Designing a nanobody against a DUF7718 protein

The target is a DUF7718 domain-containing protein from Haloferacaceae: MRGEDSPRDYDREFTTPLEFRVRRRIGYSHDHGMVTRFVVQLEYRFDDGWREVVRFDHDPEGEQDHDVTVEGVHMDVYRDGEKIRSPEIFPPMPANDALTSAEEHLTQHGERYIKRFEEWHDIRRNR

The starting nanobody, numbered sequentially like the target: DVQLQASGGGSVQAGGSLRLSCVASQNISSFHSMGWYRQVPGSQRERVALINSDFINYAGSVEGRFTISRDNAKNSIYLQMNNLKPEDSAVYYCRAALLQEYWGQGTQVTVSS

In silico complex, binder last:
């Protein structure tokens, strides 16, 4: 965060290293057993910090008005630090389901997204 | 290093009940989630129920019939399955998620009509 404002805090945060230079970040807030906001994303380490690879989020109070219960569950895809597309991965669903489905999706497909990201950025896997 | 042992499967007539158990080799309060999944041969595993300290999540097809619970003192989660239907027949697996996902060996549930 090179002088940029940080995202809003979440009640729970989990950062999981997946492999060299790759991590998954999960954050969510909740109220009375209901998820109110979340992020599930893959990140890649560059010399100047971590960059987004793909991102799911639910933030109905945010500027972009991402509400998975109305708009469905979209995966933001990043290249060169910019969101280049945001395909719908799941139809509208409750936020609890969306958080879980996003996490499962990245567990199942994340390696493909990381490989594509590496190809886009001319990154060679060492080892 | 994380081991999960699932048990409690069996055969039952439609309308019957079963209770599945999953015991973890470490303190389950450290996982960000644990849950039950099921698989019929030739299909992908599907989420049945998930629990963490903040919320519970059920598949629509089992809501109202199945209840997930956990017992931190026994490092266990449970799935109480009531009003079983033939469509519930599957191998049931428990899953825990922390740094990565961990799966137990499955336990077969067979529901006869």
């Amino acid at each position: 965060m090179r002088g940029e404002d940080s995202p809003r805090d979440y009640d729970r945060e989990f950062t999981t290293p997946l492999e060299f230079r790759v991590r998954r970040r999960i954050g969510y807030s909740h109220d009375h057993g209901m998820v109110t906001r979340f992020v599930v994303q893959l990140e890649y380490r560059f010399d100047d910090g971590w960059r987004e690879v793909v991102r799911f989020d639910h933030d109905p109070e945010g500027e972009q008005d991402h509400d998975v219960t109305v708009e469905g569950v979209h995966m933001d895809v990043y290249r060169d630090g910019e969101k280049i597309r945001s395909p719908e991965i799941f139809p509208p669903m409750p936020a609890n389901d969306a958080l879980t489905s996003a996490e499962e999706h990245l567990t199942q497909h994340g390696e493909r997204y990381i490989k594509r990201f590496e190809e886009w950025h001319d990154i060679r896997r060492n080892r | 290093d994380v081991q999960l042992q699932a048990s409690g499967g069996g055969s039952v007539q439609a309308g019957g009940s079963l209770r599945l158990s999953c015991v973890a080799s470490q303190n389950i309060s450290s996982f960000h989630s644990m849950g039950w999944y099921r698989q019929v041969p030739g299909s992908q595993r599907e989420r049945v129920a998930l629990i963490n300290s903040d919320f519970i999540n059920y598949a629509g097809s089992v809501e109202g019939r199945f209840t997930i619970s956990r017992d931190n003192a026994k490092n266990s989660i449970y799935l109480q399955m009531n009003n079983l239907k033939p469509e519930d027949s599957a191998v049931y697996y428990c899953r825990a998620a922390l740094l990565q996902e961990y799966w137990g060996q499955g336990t077969q549930v067979t529901v006869s009509s």

Every structure and binding outcome here is computed rather than measured.

Q: What is the predicted consequence of the binder substitutions L50->F, N57->D and L99->I?

A: Probably far weaker engagement, with no reliable pose. Originally, L50 and L99 touch target T100 and T16 respectively, while N57 hydrogen-bonds to target D97 and T100. An aspartate could repel D97, but this step cannot separate the three substitutions.

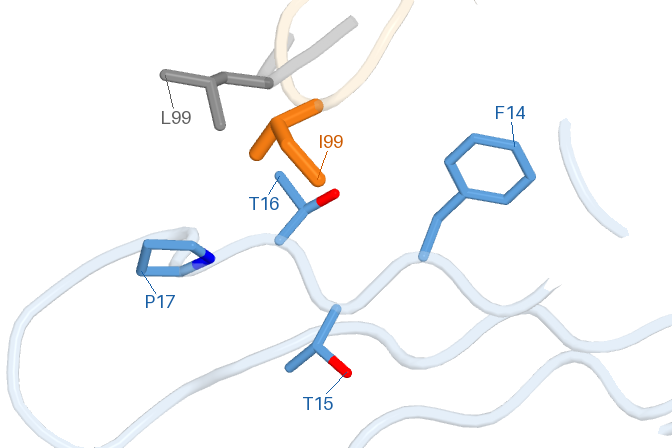
L99->I overlaid on the earlier pose near target T16, with the old side chain gray, the new one orange and target residues blue. Throughout, dashed lines are the polar contacts of just the one model drawn; the text goes by what most predictions agree on, which may be fewer bonds.

Q: Does D54->T, in CDR2, raise, lower or preserve predicted binding?

A: It lowers it sharply, leaving the pose uncertain. D54 forms a salt bridge with target R12 and hydrogen bonds with target Y28 and H30. Neutral threonine cannot supply that salt bridge, which may explain the loss.

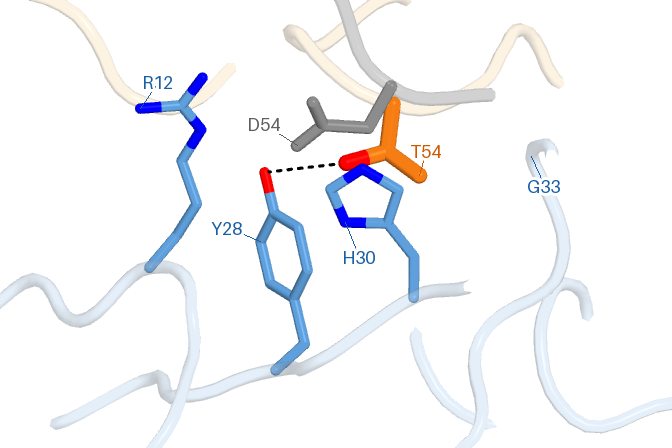
D54->T with target R12, Y28 and H30.

Q: Would D54->E be expected to outcompete the starting design?

A: No, it would plausibly lose badly, and it cannot be placed with confidence. Glutamate keeps the charge but reaches one carbon farther, so target R12, Y28 and H30 seem to demand aspartate's geometry too.

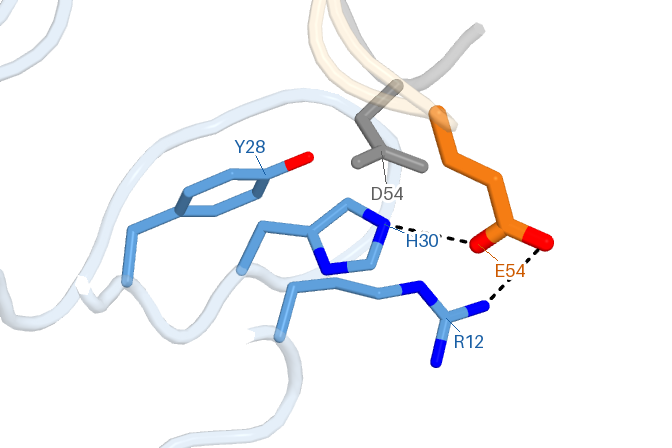
D54->E with target R12, Y28 and H30.

Q: Does L50->V, in CDR2, make this a weaker binder?

A: No, it is predicted to be stronger and becomes the current lead. Leucine presses against T100 on a target helix, whereas valine only grazes it. Binder H32 gains contact with target I26 and the backbone of binder L98 hydrogen-bonds to target R24, though D54 loses its bond to target H30. A smaller side chain may let the binder settle better.

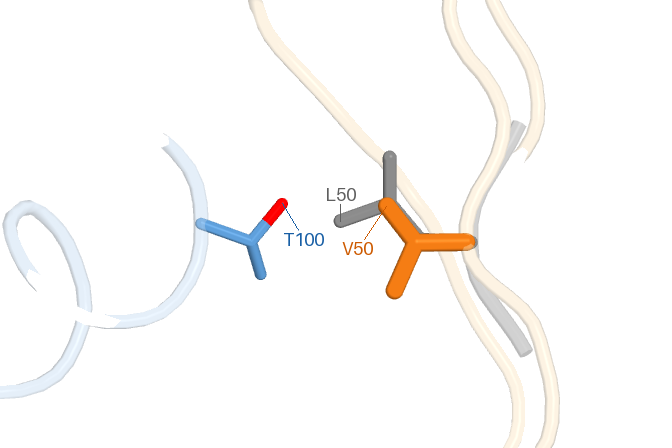
L50->V with target T100.

Q: What do S53->E, D54->Y and A97->H do to predicted affinity?

A: They lower it greatly, and no dependable pose emerges. In the current lead, S53 hydrogen-bonds to target R12, D54 pairs with that same arginine, and A97 skims target E103. Losing the aspartate could suffice, though the other substitutions may contribute.

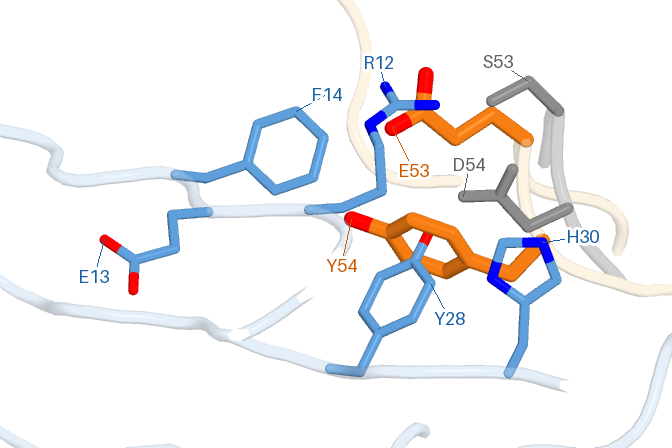
D54->Y and S53->E overlaid on the earlier pose near target R12, Y28 and H30.

Q: Hypothetically, would V50->T make binding worse or better?

A: Neither, by prediction, so valine stays. The similarly shaped threonine touches target T100 just as lightly, and D54 regains its hydrogen bond to target H30. Size seems to matter more here than polarity.

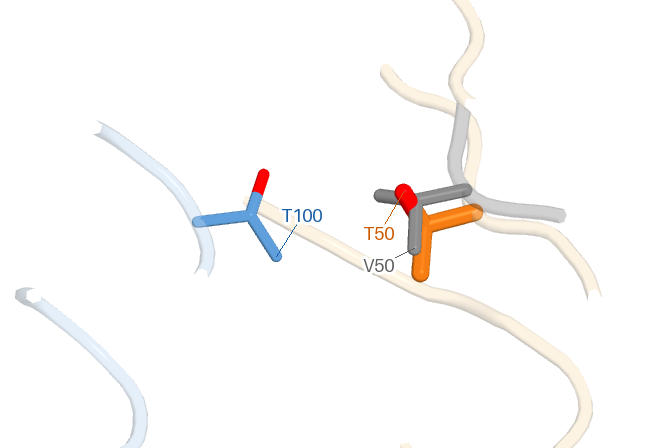
V50->T with target T100.

Q: What consequence is predicted for D54->A, L99->G and E101->R?

A: Probably much weaker engagement, with the pose unresolved. Alanine cannot form the salt bridge to target R12, while in CDR3 the other substitutions replace side chains touching target T16 and T107. With D54 gone, this says little about either CDR3 position.

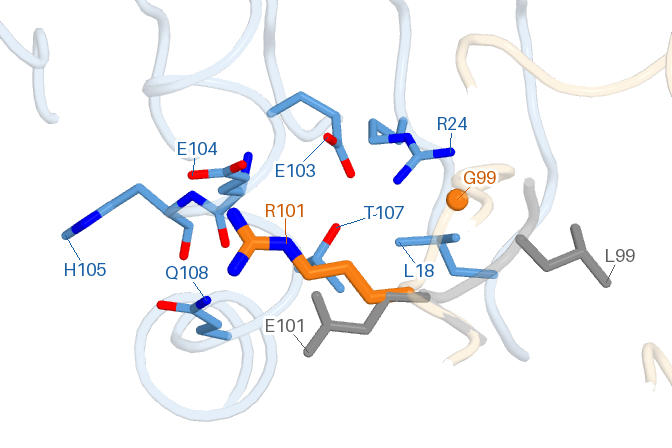
E101->R and L99->G overlaid on the earlier pose near target L18, E104 and T107.

Q: Do S53->D, F55->I and A97->K raise, lower or preserve modelled binding?

A: They lower it steeply and leave no trustworthy pose. Besides altering the contacts of S53 with target R12 and A97 with target E103, they remove a ring nestled among target Y28, G33, V35, N96 and L99. No single culprit can be identified.

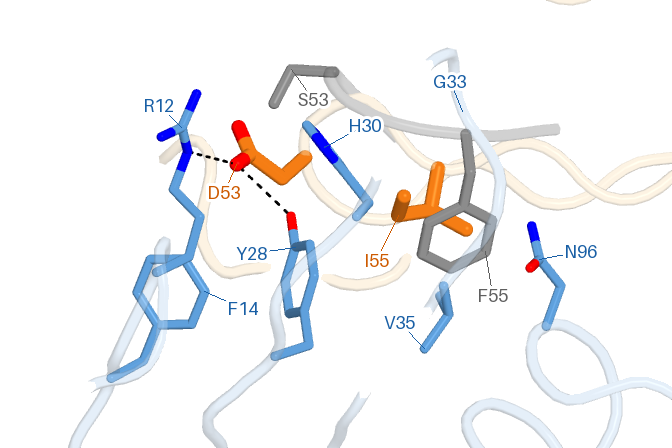
F55->I and S53->D with target R12, Y28, V35 and N96.

Q: Would N52->L, in CDR2, be expected to outcompete the current lead?

A: Yes, by a wide margin, and it takes over. Asparagine hydrogen-bonds to target Y28; leucine bonds to it through the backbone and adds contact with target L99. Some neighboring contacts go, including the hydrogen bond from binder S53 to target R12, while S53 gains contact with target F14. Burying a hydrophobic side chain beside the target's leucine plausibly drives the gain.

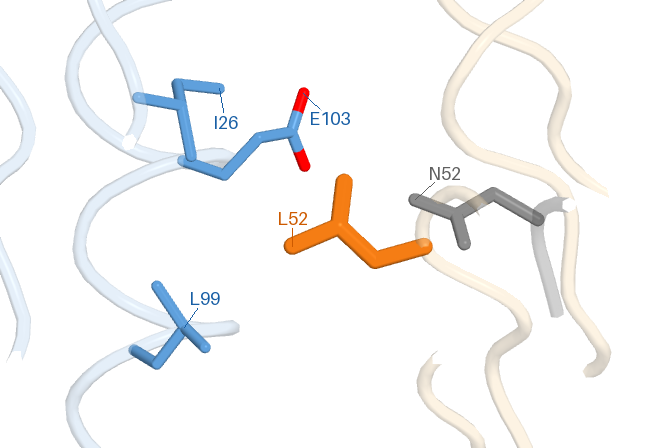
N52->L with target I26, L99 and E103, the old binder overlaid on the new pose.

Q: Do N57->S, Q100->M and E101->S make this a weaker binder?

A: Yes, it is predicted to be weaker. N57 hydrogen-bonds to target N96, D97 and T100, and E101 to target Q108. Both serines lose those bonds, probably because they are too short, while M100 brushes target T107 as Q100 does. Either loss could matter.

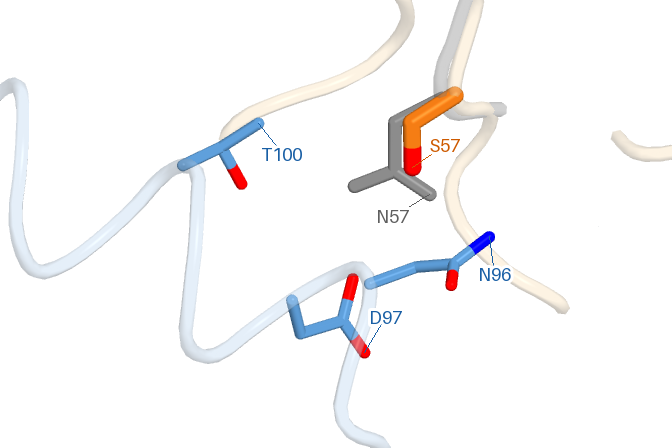
N57->S with target N96, D97 and T100.

Q: What does F55->I alone do to computed affinity?

A: It lowers it. Isoleucine keeps contact with target Y28 and V35 and adds H30, but lets go of N96 and L99 on the target helix. Binder N57 also loses hydrogen bonds to that helix. The ring apparently spans strands and helix in a way isoleucine cannot.

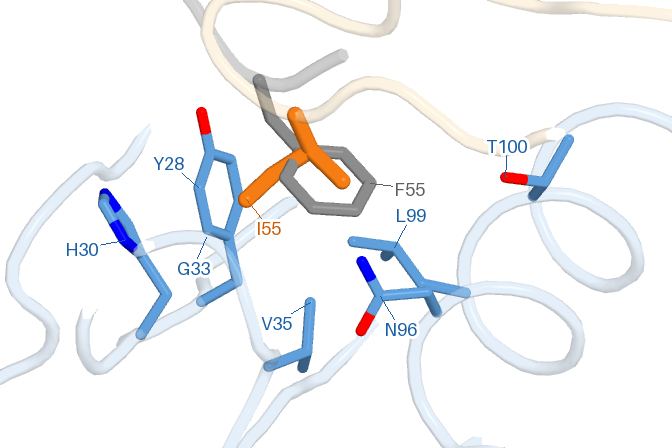
F55->I with target Y28, H30, V35, N96 and L99.

Q: Hypothetically, would D54->L make binding worse or better?

A: Far worse, in the prediction. Leucine rests against target R12 but cannot form the salt bridge, and binder R47 loses hydrogen bonds to target D97 and T100. New contacts from binder L52 and L98 evidently do not compensate.

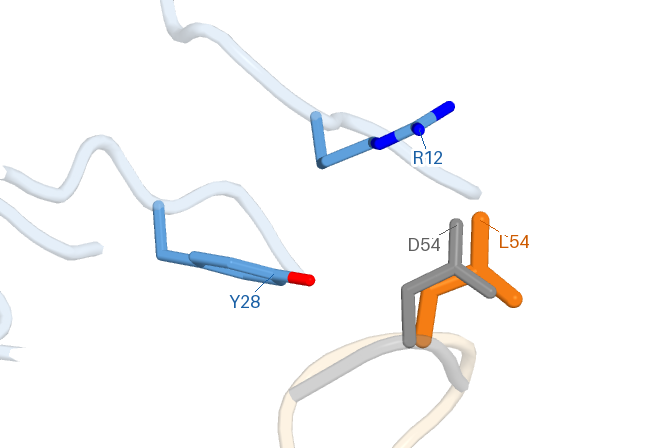
D54->L with target R12 and Y28.

Q: What is the predicted consequence of H32->V, S53->G and L99->G?

A: Probably stronger engagement, making this the current lead. H32, in CDR1, gives up a hydrogen bond to target R24, while positions 53 and 99 loosen their contacts with target F14 and L18 respectively. Meanwhile binder L52 gains packing against target Y28 and E103. Trimming side chains may allow a closer fit, but no one substitution can be credited.

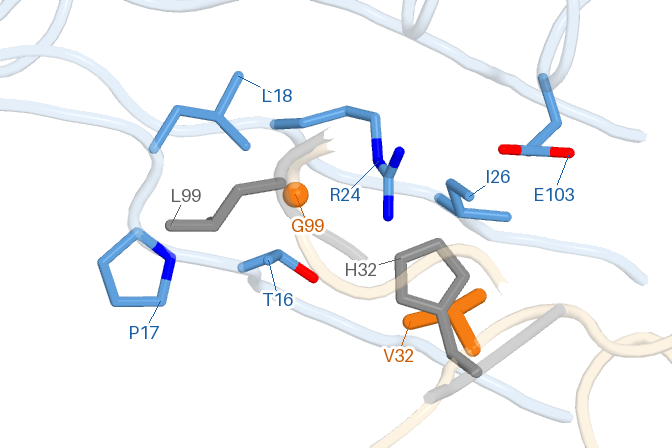
H32->V and L99->G with target T16, L18, R24 and I26.

Q: Does L52->I raise, lower or preserve predicted binding?

A: It roughly preserves it, and leucine stays. Isoleucine keeps the backbone hydrogen bond to target Y28 but loses the packing against target Y28 and E103, while binder S33 picks up contact with E103. Either hydrophobic shape seems acceptable.

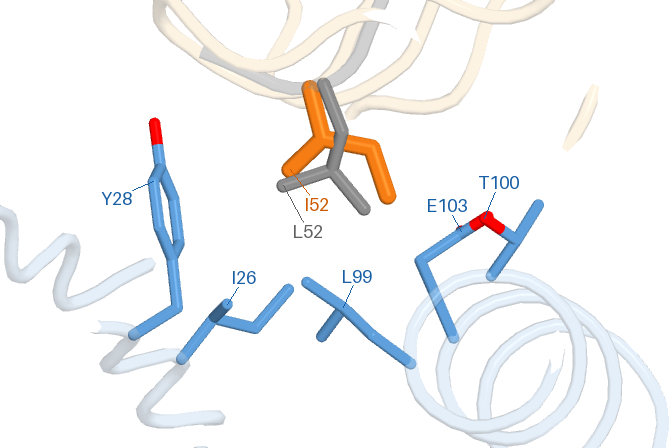
L52->I with target Y28, L99 and E103.

Q: Would G99->I be expected to outcompete the current lead?

A: Plausibly not; they look evenly matched, so glycine remains. Isoleucine lies against target L18, which glycine only skims, but the extra contact brings no clear benefit.

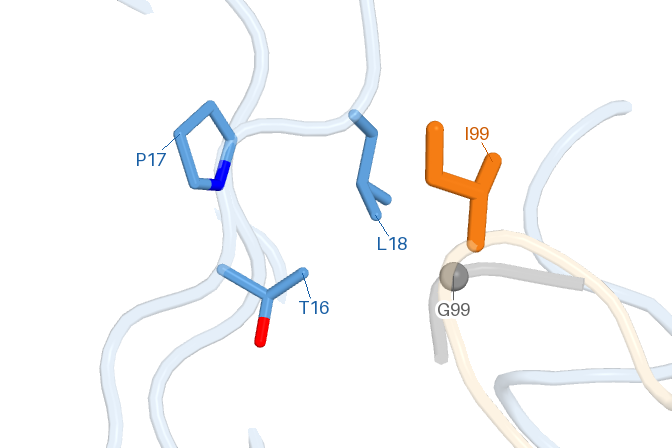
G99->I with target T16 and L18.

Q: Does S33->R, in CDR1, make this a weaker binder?

A: Yes, far weaker by prediction. Serine hardly reaches target E103, whereas arginine forms a salt bridge with it. However, binder R95 loses its own bridge to E103, and binder E101 loses its hold on target Q108. The newcomer seems to displace an established partner.

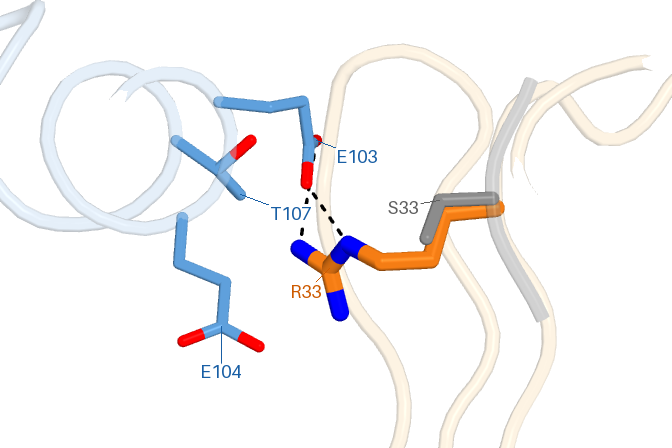
S33->R with target E103, E104 and T107.

Q: What do V32->L, S33->E and F55->Y do to expected affinity?

A: They lower it greatly. L32 reaches target F14, and Y55 keeps the ring's contacts while hydrogen-bonding to target N96. E33 pairs with target R24 but sits close to the like charge of target E103, and binder R47 loses a hydrogen bond to target D97. Repulsion is a reasonable suspect, though it is not tested alone.

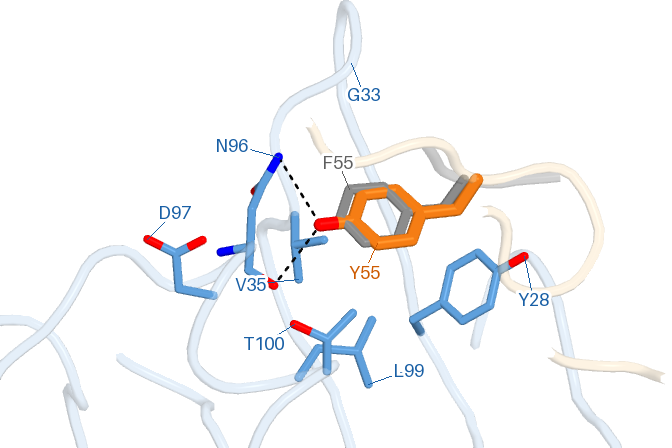
F55->Y with target Y28, V35, N96 and L99.

The best design overall carries H32->V, L50->V, N52->L, S53->G and L99->G, and is predicted to bind far better than the start: DVQLQASGGGSVQAGGSLRLSCVASQNISSFVSMGWYRQVPGSQRERVAVILGDFINYAGSVEGRFTISRDNAKNSIYLQMNNLKPEDSAVYYCRAALGQEYWGQGTQVTVSS

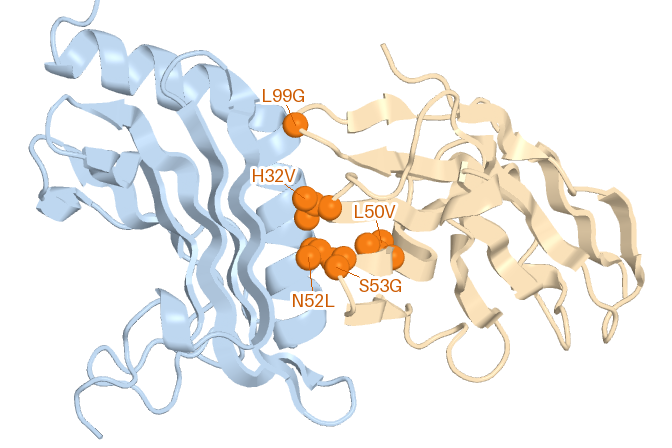
The final complex, target pale blue and binder pale orange, with substituted side chains as orange spheres.

So what does this target want? The predictions favor a CDR2 that spans its strands and helix: aspartate at binder position 54 for target R12, Y28 and H30, phenylalanine at 55 among target Y28, V35, N96 and L99, and leucine or isoleucine at 52. They prefer compact valine or threonine at 50, facing target T100, and accept the combination of valine at 32 with glycine at 53 and 99.

Polar binder residues complete the modelled interface, though none is tested alone. Framework Y37 and R47 engage target E104, R47 and N57 engage target D97, R95 pairs with target E103, and E101 bonds to target Q108. The predictions argue against replacing D54, even with glutamate, trading F55 for isoleucine, or putting arginine, and possibly glutamate, at position 33.